Design review: an antibody Fv against a pyridoxamine 5'-phosphate oxidase N-terminal domain-containing protein from Actinomycetes

Target sequence: MARLTDEVRRLFDDKNFAVLSTVEPDGAPHSTVVWVKRDEDDLLFALPRSRRKTANLYRDPRVSVAIFDPAGPYESVQVQGVAALQDDPDGTLIDELSHEYTGGPYPGFAGPNPEWVIARVTVEKVFSPWPA
Starting antibody, heavy chain then light chain: VH: EVQLQQSGPELVKPGASVKISCKTSGYYFDDYFMYWVKQSLGKSLEWIGGNDVETDKKTYKQFFKGKATLTVDKSSSTAYMELRSLTSEDSAVYYCARALSDPILAMLFWGQGTSVTVSS VL: DIVMTQSQKFMSTSVGDRVSVTCKSSQNVYLNLAWYQQKPGQSPKALIYSASTRQSGVPDHFTGSGSGTDFTLTISNVQSADLAEYFCQQYNSAPMTFGGGTKLEIK

Folding the sequences together gives this model.
């Protein structure tokens, strides 16, 4: 299991947008921009159960995550790892992330609210521009 | 390119029903929420409701429960709204719109609109 | 339901001017606010989401600001192509609601 250095941790903690890549049935990458929470050396993503990326992870847990600060985009980080999926029926993670990124609650609770899943990524490799 | 192409204008009699289509392209149809909006003459915009396309789970504004029925056909990437028991108050332009993303529910992609005119 | 109020229904201006369209919500909507432009005979087009984030392709003379209950769309250096109606919309909670609109007229 890889440890995240302080510089990498700050990049994930600073409310930057992450690109989450998953594996399609034919092996092609599928990438979307997502919010991320760091939990020690793990990365957490709030995903609706019904989305393509979530179906991909149930079949093939391999992920790649890219993240950068738009103010310095060339100093980007890539992480590779595997996802474990857990139901989050109360949407606690998406609501927490909504407060962090937008300053307010997740607005979908009072509307078309999907079944939420947490993808916990155990980090296996970190590629960063900074010394370890 | 994301495109939402709606069916053409409808001129209908009171008491009839109409079904408006919204054919989508340029994205995975089942990855996003779909919304429907009414714009009455005099320019107010009113949210009717929405679908989670993958599950076909629906949410309606209370006033539109019983008036509108939202459905999807995943095989043709098409969303539908049926309006029943039409009256002159249903005369409006109706739009389909797609949310930006799962956490950001702003309506960033709009169809061209479908005019419905109810006349006696 | 959250009521969105645009107190000015009409605004008349000249090319090159700076105008501000205001929007007030009856409840805290945090940053869950969007602005739409609707030109005559066209569907609405998104300008701003998350109160201040410009959608790709929107000219930088459109600026969104505010949070909570008070929001402003600022159009600096108004162009003739900015002749349109502007709507705010909250997506904080269902039912999602729109302001009544502000028509911008170019002299």
């Amino acid at each position: 299991m890889a440890r995240l250095t302080d510089e990498v941790r700050r990049l994930f903690d600073d409310k930057n947008f992450a690109v989450l890549s998953t594996v399609e049935p034919d092996g092609a990458p599928h990438s979307t921009v997502v919010w991320v929470k760091r939990d020690e050396d793990d990365l957490l993503f709030a995903l609706p159960r019904s989305r393509r990326k979530t179906a991909n992870l149930y079949r093939d847990p391999r992920v790649s995550v890219a993240i950068f600060d738009p103010a310095g985009p060339y100093e980007s980080v890539q992480v590779q790892g595997v996802a474990a999926l857990q139901d989050d029926p109360d949407g606690t993670l998406i609501d927490e992330l909504s407060h962090e990124y937008t300053g307010g609650p997740y607005p979908g609770f009072a509307g078309p609210n999907p079944e939420w899943v947490i993808a916990r990524v155990t980090v296996e490799k970190v590629f960063s521009p900074w010394p370890a | 390119e994301v495109q939402l192409q709606q069916s053409g204008p409808e001129l209908v009699k009171p008491g009839a029903s109409v079904k408006i289509s919204c054919k989508t392209s340029g994205y995975y149809f089942d990855d996003y929420f779909m919304y429907w909006v009414k714009q009455s003459l005099g320019k107010s915009l009113e949210w009717i409701g929405g679908n989670d396309v993958e599950t076909d789970k629906k949410t309606y504004k209370q006033f539109f429960k019983g008036k509108a029925t939202l459905t999807v056909d995943k095989s043709s990437s098409t969303a539908y709204m049926e309006l029943r028991s039409l009256t002159s108050e249903d005369s409006a332009v109706y739009y389909c719109a797609r949310a930006l993303s799962d956490p950001i529910l702003a309506m960033l992609f709009w169809g061209q609109g479908t005019s419905v005119t109810v006349s006696s | 339901d959250i009521v969105m109020t645009q107190s000015q229904k009409f605004m008349s201006t000249s090319v090159g001017d700076r105008v501000s369209v205001t929007c007030k919500s009856s409840q805290n909507v945090y940053l869950n606010l969007a602005w739409y432009q609707q030109k005559p005979g066209q569907s609405p087009k998104a300008l701003i989401y998350s109160a201040s984030t410009r959608q790709s392709g929107v000219p930088d003379h459109f600026t969104g600001s505010g949070s909570g209950t008070d929001f402003t769309l600022t159009i600096s250096n108004v162009q003739s192509a900015d002749l349109a109606e502007y709507f705010c919309q909250q997506y904080n909670s269902a039912p999602m609601t729109f302001g009544g609109g502000t028509k911008l007229e170019i002299k």

Residue numbers run sequentially along each chain. The binding site on the target combined a basic patch, R51 and R52 with H30 close by, an exposed aromatic, W35, and a long loop rich in glycine and proline, from about G103 to P114. In the starting design, heavy-chain D30, D31 and D52 faced the basic patch, heavy-chain P103 and I104 lay against W35, and the light chain covered much of the loop. Every structure here was modelled, and wherever this review speaks of binding, it means a computed prediction and not a measurement.

1. The first mutant carried heavy-chain Y28→D and light-chain A94→F. Y28 had rested on the target's H30 and R52, and A94 on its A110. Following the two edits, the modelled complex showed essentially unchanged predicted binding, so the running best stayed as it was. D28 formed a salt bridge with R52 and a hydrogen bond with H30, while F94 moved its contacts to G111 and P112. The new charge pairing may simply have made up for the lost tyrosine surface.

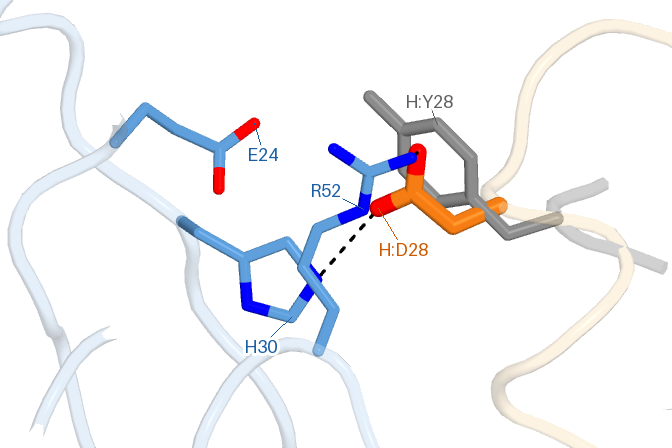
Heavy-chain Y28→D beside target residues E24, H30 and R52, with the old side chain in gray, the new one in orange and the target in blue. These views use one predicted model apiece and draw its polar contacts as dashes; the text goes by what most predictions agree on, which may be fewer bonds.

2. The next mutant changed two heavy-chain neighbours, Y28→R and D30→Q. Y28 touched the target's H30 and R52, and D30 held a salt bridge with R52. With these edits, the antibody was predicted to bind the target less tightly, and the running best was kept. Neither new side chain could be placed reliably in the model. Charge offers a likely reason: an acid was lost and a base added next to the target's own arginine.

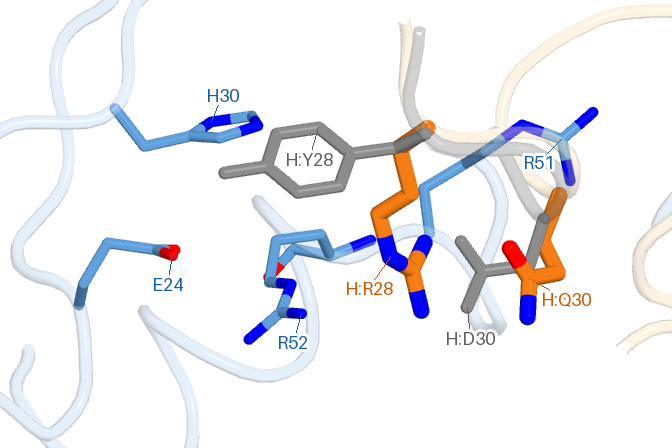
Heavy-chain Y28→R and D30→Q near target residues E24, H30, R51 and R52.

3. This mutant paired heavy-chain T59→R with light-chain L31→S. T59 had lain against the target's G111, and L31 against its T102. Computed annotation for the binder: the pair of edits made it bind the target no differently, and the running best stood. The R59 side chain hydrogen-bonded to the backbone of F109, while S31 made only marginal contact with T102. The polar gain on one chain may have balanced the lost packing on the other.

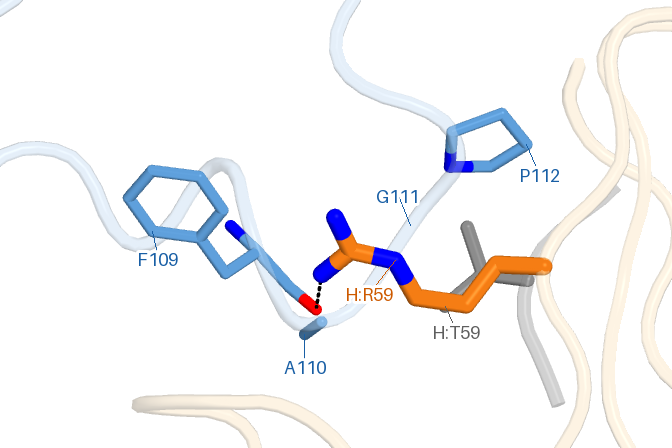
Heavy-chain T59→R near target residues F109, A110, G111 and P112.

4. Two edits in the third heavy-chain loop came next, A99→G and P103→E. A99 had no steady contact with the target, and P103 packed against W35. Following these edits, the complex showed improved predicted binding, and this mutant became the running best. G99 still touched nothing steadily, and E103 still lay against W35. The contacts therefore do not explain the gain, and the two edits were never separated.

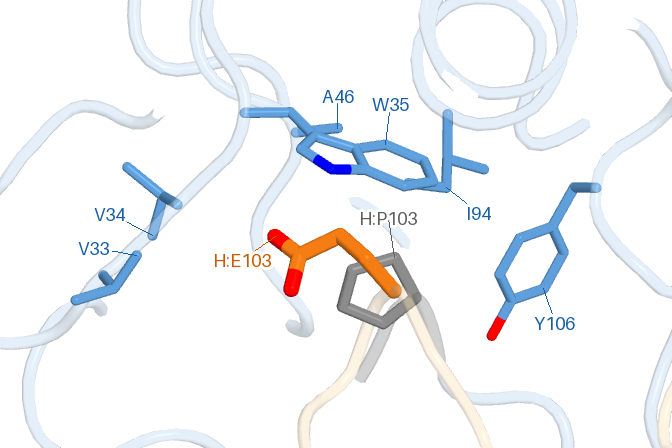
Heavy-chain P103→E near target residues V33, V34, W35, A46, I94 and Y106.

5. Heavy-chain K57→W and E103→L were then tried together. The K57 side chain hydrogen-bonded to the backbone of the target's N113, and E103 packed on W35. With both edits, the antibody was predicted to bind less tightly, so the running best was retained. W57 covered A110, G111 and P112, and L103 reached V34 as well as W35. Elsewhere, heavy-chain D102 gained a salt bridge with K53 and light-chain M96 a contact with F109, but heavy-chain F33 lost P114 and T59 lost G111. Greasy surface probably did not repay the lost polar contacts.

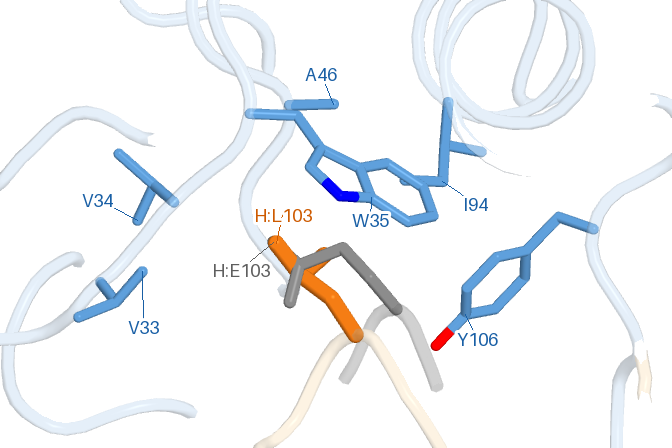
Heavy-chain E103→L near target residues V33, V34, W35, A46, I94 and Y106.

6. The next mutant held heavy-chain T55→L and T59→A. T55 only grazed the target's S50, whereas T59 packed on G111 and its side chain hydrogen-bonded to that residue's backbone. Computed annotation for the binder: these edits made it bind the target no differently, and the running best was unchanged. L55 packed on S50 and E115, and A59 on G111 and P112. The added nonpolar contact may have offset the lost hydrogen bond.

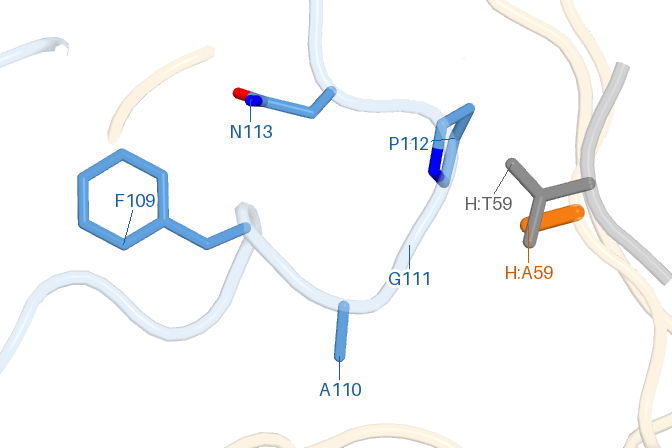
Heavy-chain T59→A near target residues F109, A110, G111, P112 and N113.

7. Heavy-chain D31→W was combined with light-chain Y30→T. D31 hydrogen-bonded to the target's H30, and its backbone did the same with R51; Y30 lay on G104 and P105. Following these edits, the complex showed severely impaired predicted binding, a large drop, and the running best remained. The model settled on no dependable position for either new residue. A bulky, neutral tryptophan was probably a poor stand-in for a small acid beside H30 and R51, though the loss of the light-chain tyrosine may have contributed.

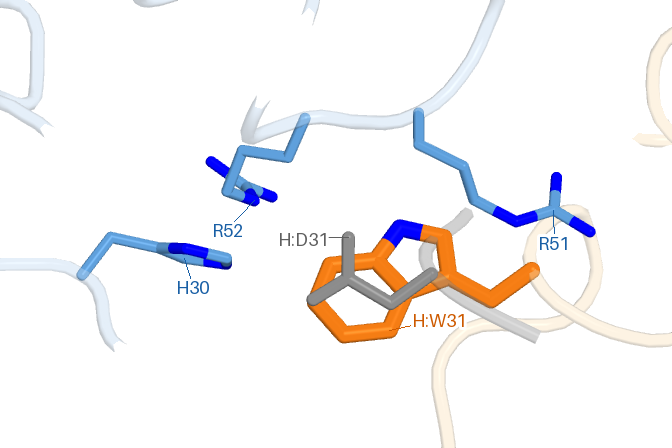
Heavy-chain D31→W near target residues H30, R51 and R52.

8. Heavy-chain D31→S and K57→G followed. D31 made the same hydrogen bonds to H30 and R51, and the K57 side chain bonded to the backbone of N113. With this pair, the antibody was predicted to bind the target less tightly, and the running best was kept. S31 retained the backbone bond to R51 but not the contact with H30, and G57 made only slight contact with P112. Two polar side-chain contacts vanished together, a plausible cause that cannot be divided between them.

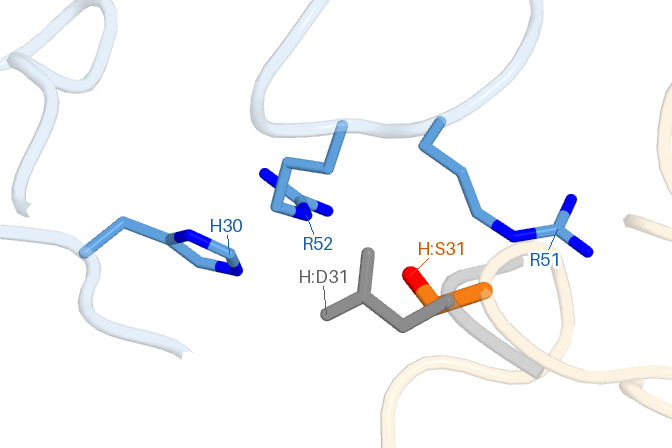
Heavy-chain D31→S near target residues H30, R51 and R52.

9. Here heavy-chain Y28→F accompanied E103→Y. Y28 packed on the target's H30 and R52, and E103 on W35. Computed annotation for the binder: the edits made it bind the target no differently, leaving the running best in place. F28 kept both of its predecessor's contacts, and Y103 spread from W35 onto V34 and I94. Removing the Y28 hydroxyl probably cost little, because that residue's modelled contacts were packing alone.

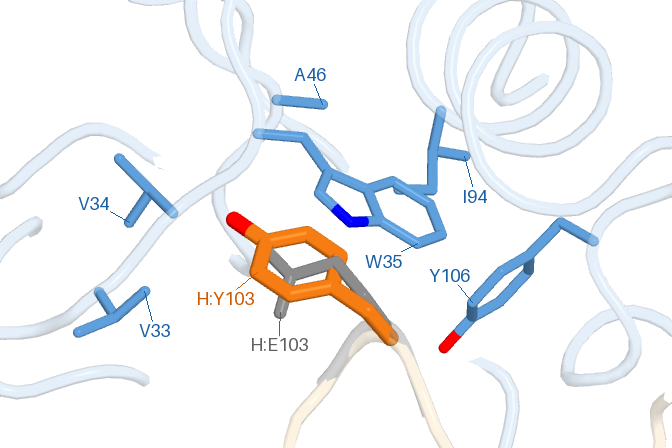
Heavy-chain E103→Y near target residues V33, V34, W35, A46, I94 and Y106.

10. Heavy-chain D31→Y came with light-chain M96→K. D31 again bridged the target's H30 and R51, while M96 had no steady contact. Following the edits, the complex showed impaired predicted binding, and the running best stood. Y31 hydrogen-bonded to H30 and R52, packed on R52 and kept its backbone bond to R51, while K96 only brushed A110. Heavy-chain Y28 lost H30 and R52, and T59 lost its hydrogen bond to the backbone of G111. Tyrosine also lacks the negative charge that aspartate offers two arginines, a likely cost despite the contacts it made.

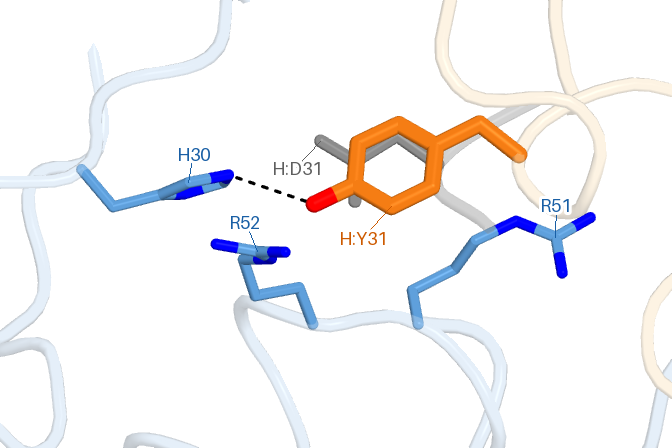
Heavy-chain D31→Y near target residues H30, R51 and R52.

11. This mutant joined heavy-chain D30→W to T55→L. D30 formed a salt bridge with the target's R52, and T55 just grazed S50. With these edits, the antibody was predicted to bind less tightly, and the running best was retained. W30 packed on R52 and its backbone hydrogen-bonded to R51, L55 packed on S50, and neighbouring D31 gained packing on R51. The likeliest cost was the salt bridge, which a neutral ring cannot replace.

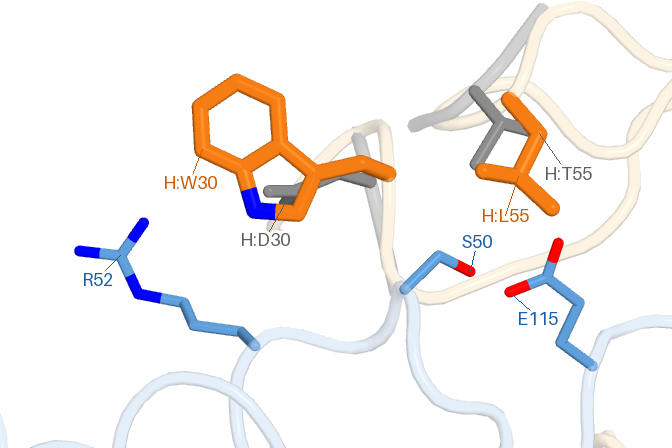
Heavy-chain D30→W and T55→L near target residues S50, R52 and E115.

12. Heavy-chain Y35→F and D52→N were tested next. Y35 had no steady contact in the running best, while D52 formed a salt bridge with the target's R51 and a hydrogen bond with S50. Computed annotation for the binder: the two edits made it bind the target no differently, so the running best was unchanged. F35 packed on P112, and N52 hydrogen-bonded to R51. That remaining polar contact, helped by the new packing, may have covered for the lost charge.

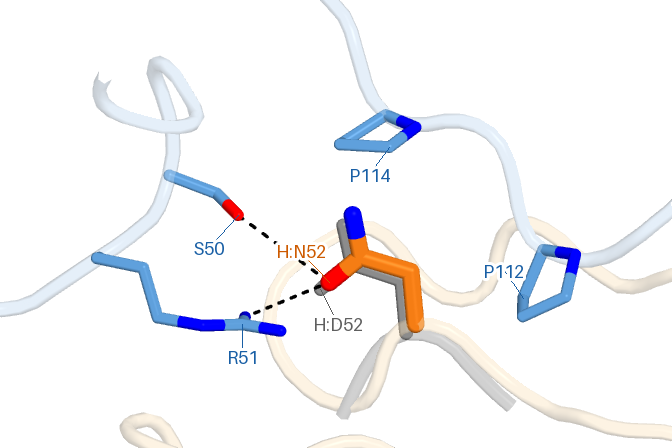
Heavy-chain D52→N near target residues S50, R51, P112 and P114.

13. Heavy-chain Y28→D returned, now with light-chain T53→Y. Y28 packed on the target's H30 and R52, and T53 touched nothing steadily. Following the edits, the complex showed improved predicted binding, and this mutant became the running best. D28 packed on R52 and formed a salt bridge with it, while Y53 packed on F17. The new aromatic contact may have helped, since Y28→D had made no difference in its earlier pairing, but T53→Y was not tested alone.

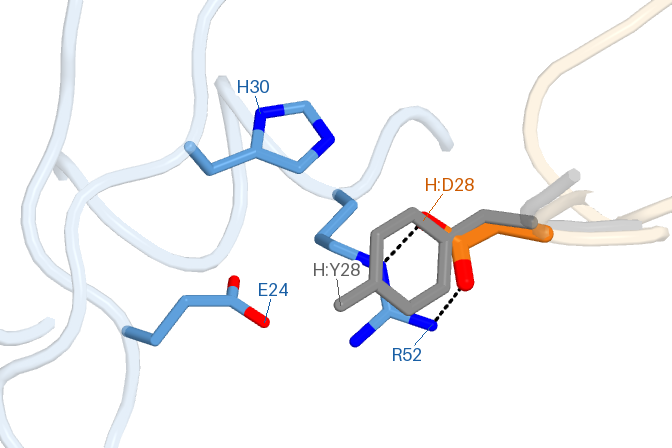
Heavy-chain Y28→D near target residues E24, H30 and R52.

14. Heavy-chain E54→M was joined to light-chain A94→F. E54 packed on the target's S50, and A94 on its A110. With both edits, the antibody was predicted to bind the target more tightly, and this mutant became the running best. M54 still packed on S50, F94 spread over A110, G111 and P112, and heavy-chain D30 regained a salt bridge with R52. The larger ring's added packing is a plausible contributor, though neither edit was isolated.

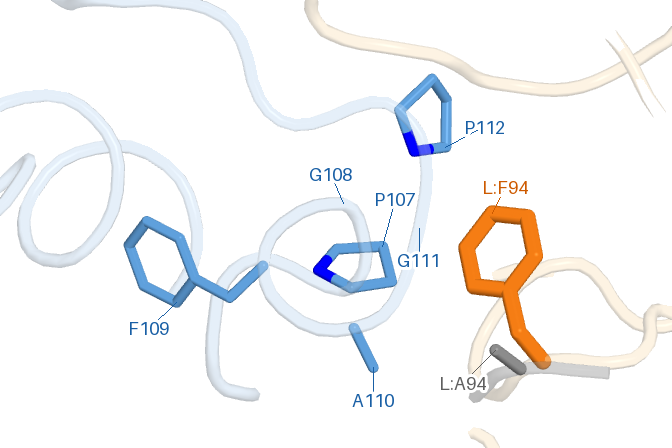
Light-chain A94→F near target residues P107, G108, F109, A110, G111 and P112.

Mutant 14 was the overall best, with predicted binding far better than the starting design's. It carried heavy-chain Y28→D, E54→M, A99→G and P103→E, and light-chain T53→Y and A94→F.

Final antibody, heavy chain then light chain: VH: EVQLQQSGPELVKPGASVKISCKTSGYDFDDYFMYWVKQSLGKSLEWIGGNDVMTDKKTYKQFFKGKATLTVDKSSSTAYMELRSLTSEDSAVYYCARGLSDEILAMLFWGQGTSVTVSS VL: DIVMTQSQKFMSTSVGDRVSVTCKSSQNVYLNLAWYQQKPGQSPKALIYSASYRQSGVPDHFTGSGSGTDFTLTISNVQSADLAEYFCQQYNSFPMTFGGGTKLEIK

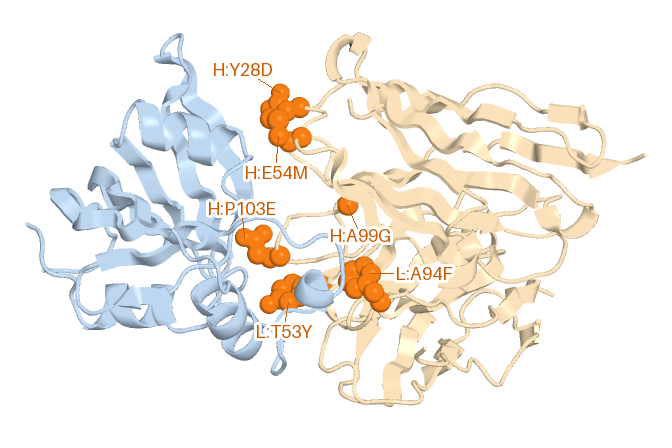
The whole final complex, with the target in pale blue, the antibody in pale orange and the side chains that differ from the start as orange spheres.

The predictions favored a binder that met this target's basic patch with small acids. Heavy-chain D30 and D31 were the clearest case: every mutant that replaced either one was predicted to be worse, although each carried a second edit. Position 28 accepted D or F, but R appeared only in a weakened pair. At position 52, N did as well as D when paired with Y35→F.

Around the glycine- and proline-rich loop, the predictions favored keeping heavy-chain K57, whose side chain reached the backbone of N113; both W and G there came in weakened pairs. Position 59 was more forgiving, with R and A each appearing in neutral pairs. On the light chain, an aromatic at 94 suited the loop and one at 53 suited F17, both in improved pairs, though F94 had earlier been neutral. Y30 seems worth keeping, but its only replacement was tested alongside D31→W.

Against W35, heavy-chain E103 belonged to an improved pair, Y103 to a neutral one and L103 to a weakened one, so more greasy contact was no guarantee of gain. Above all, the predictions advised against placing a base, or a bulky neutral ring in place of an acid, beside R51 and R52.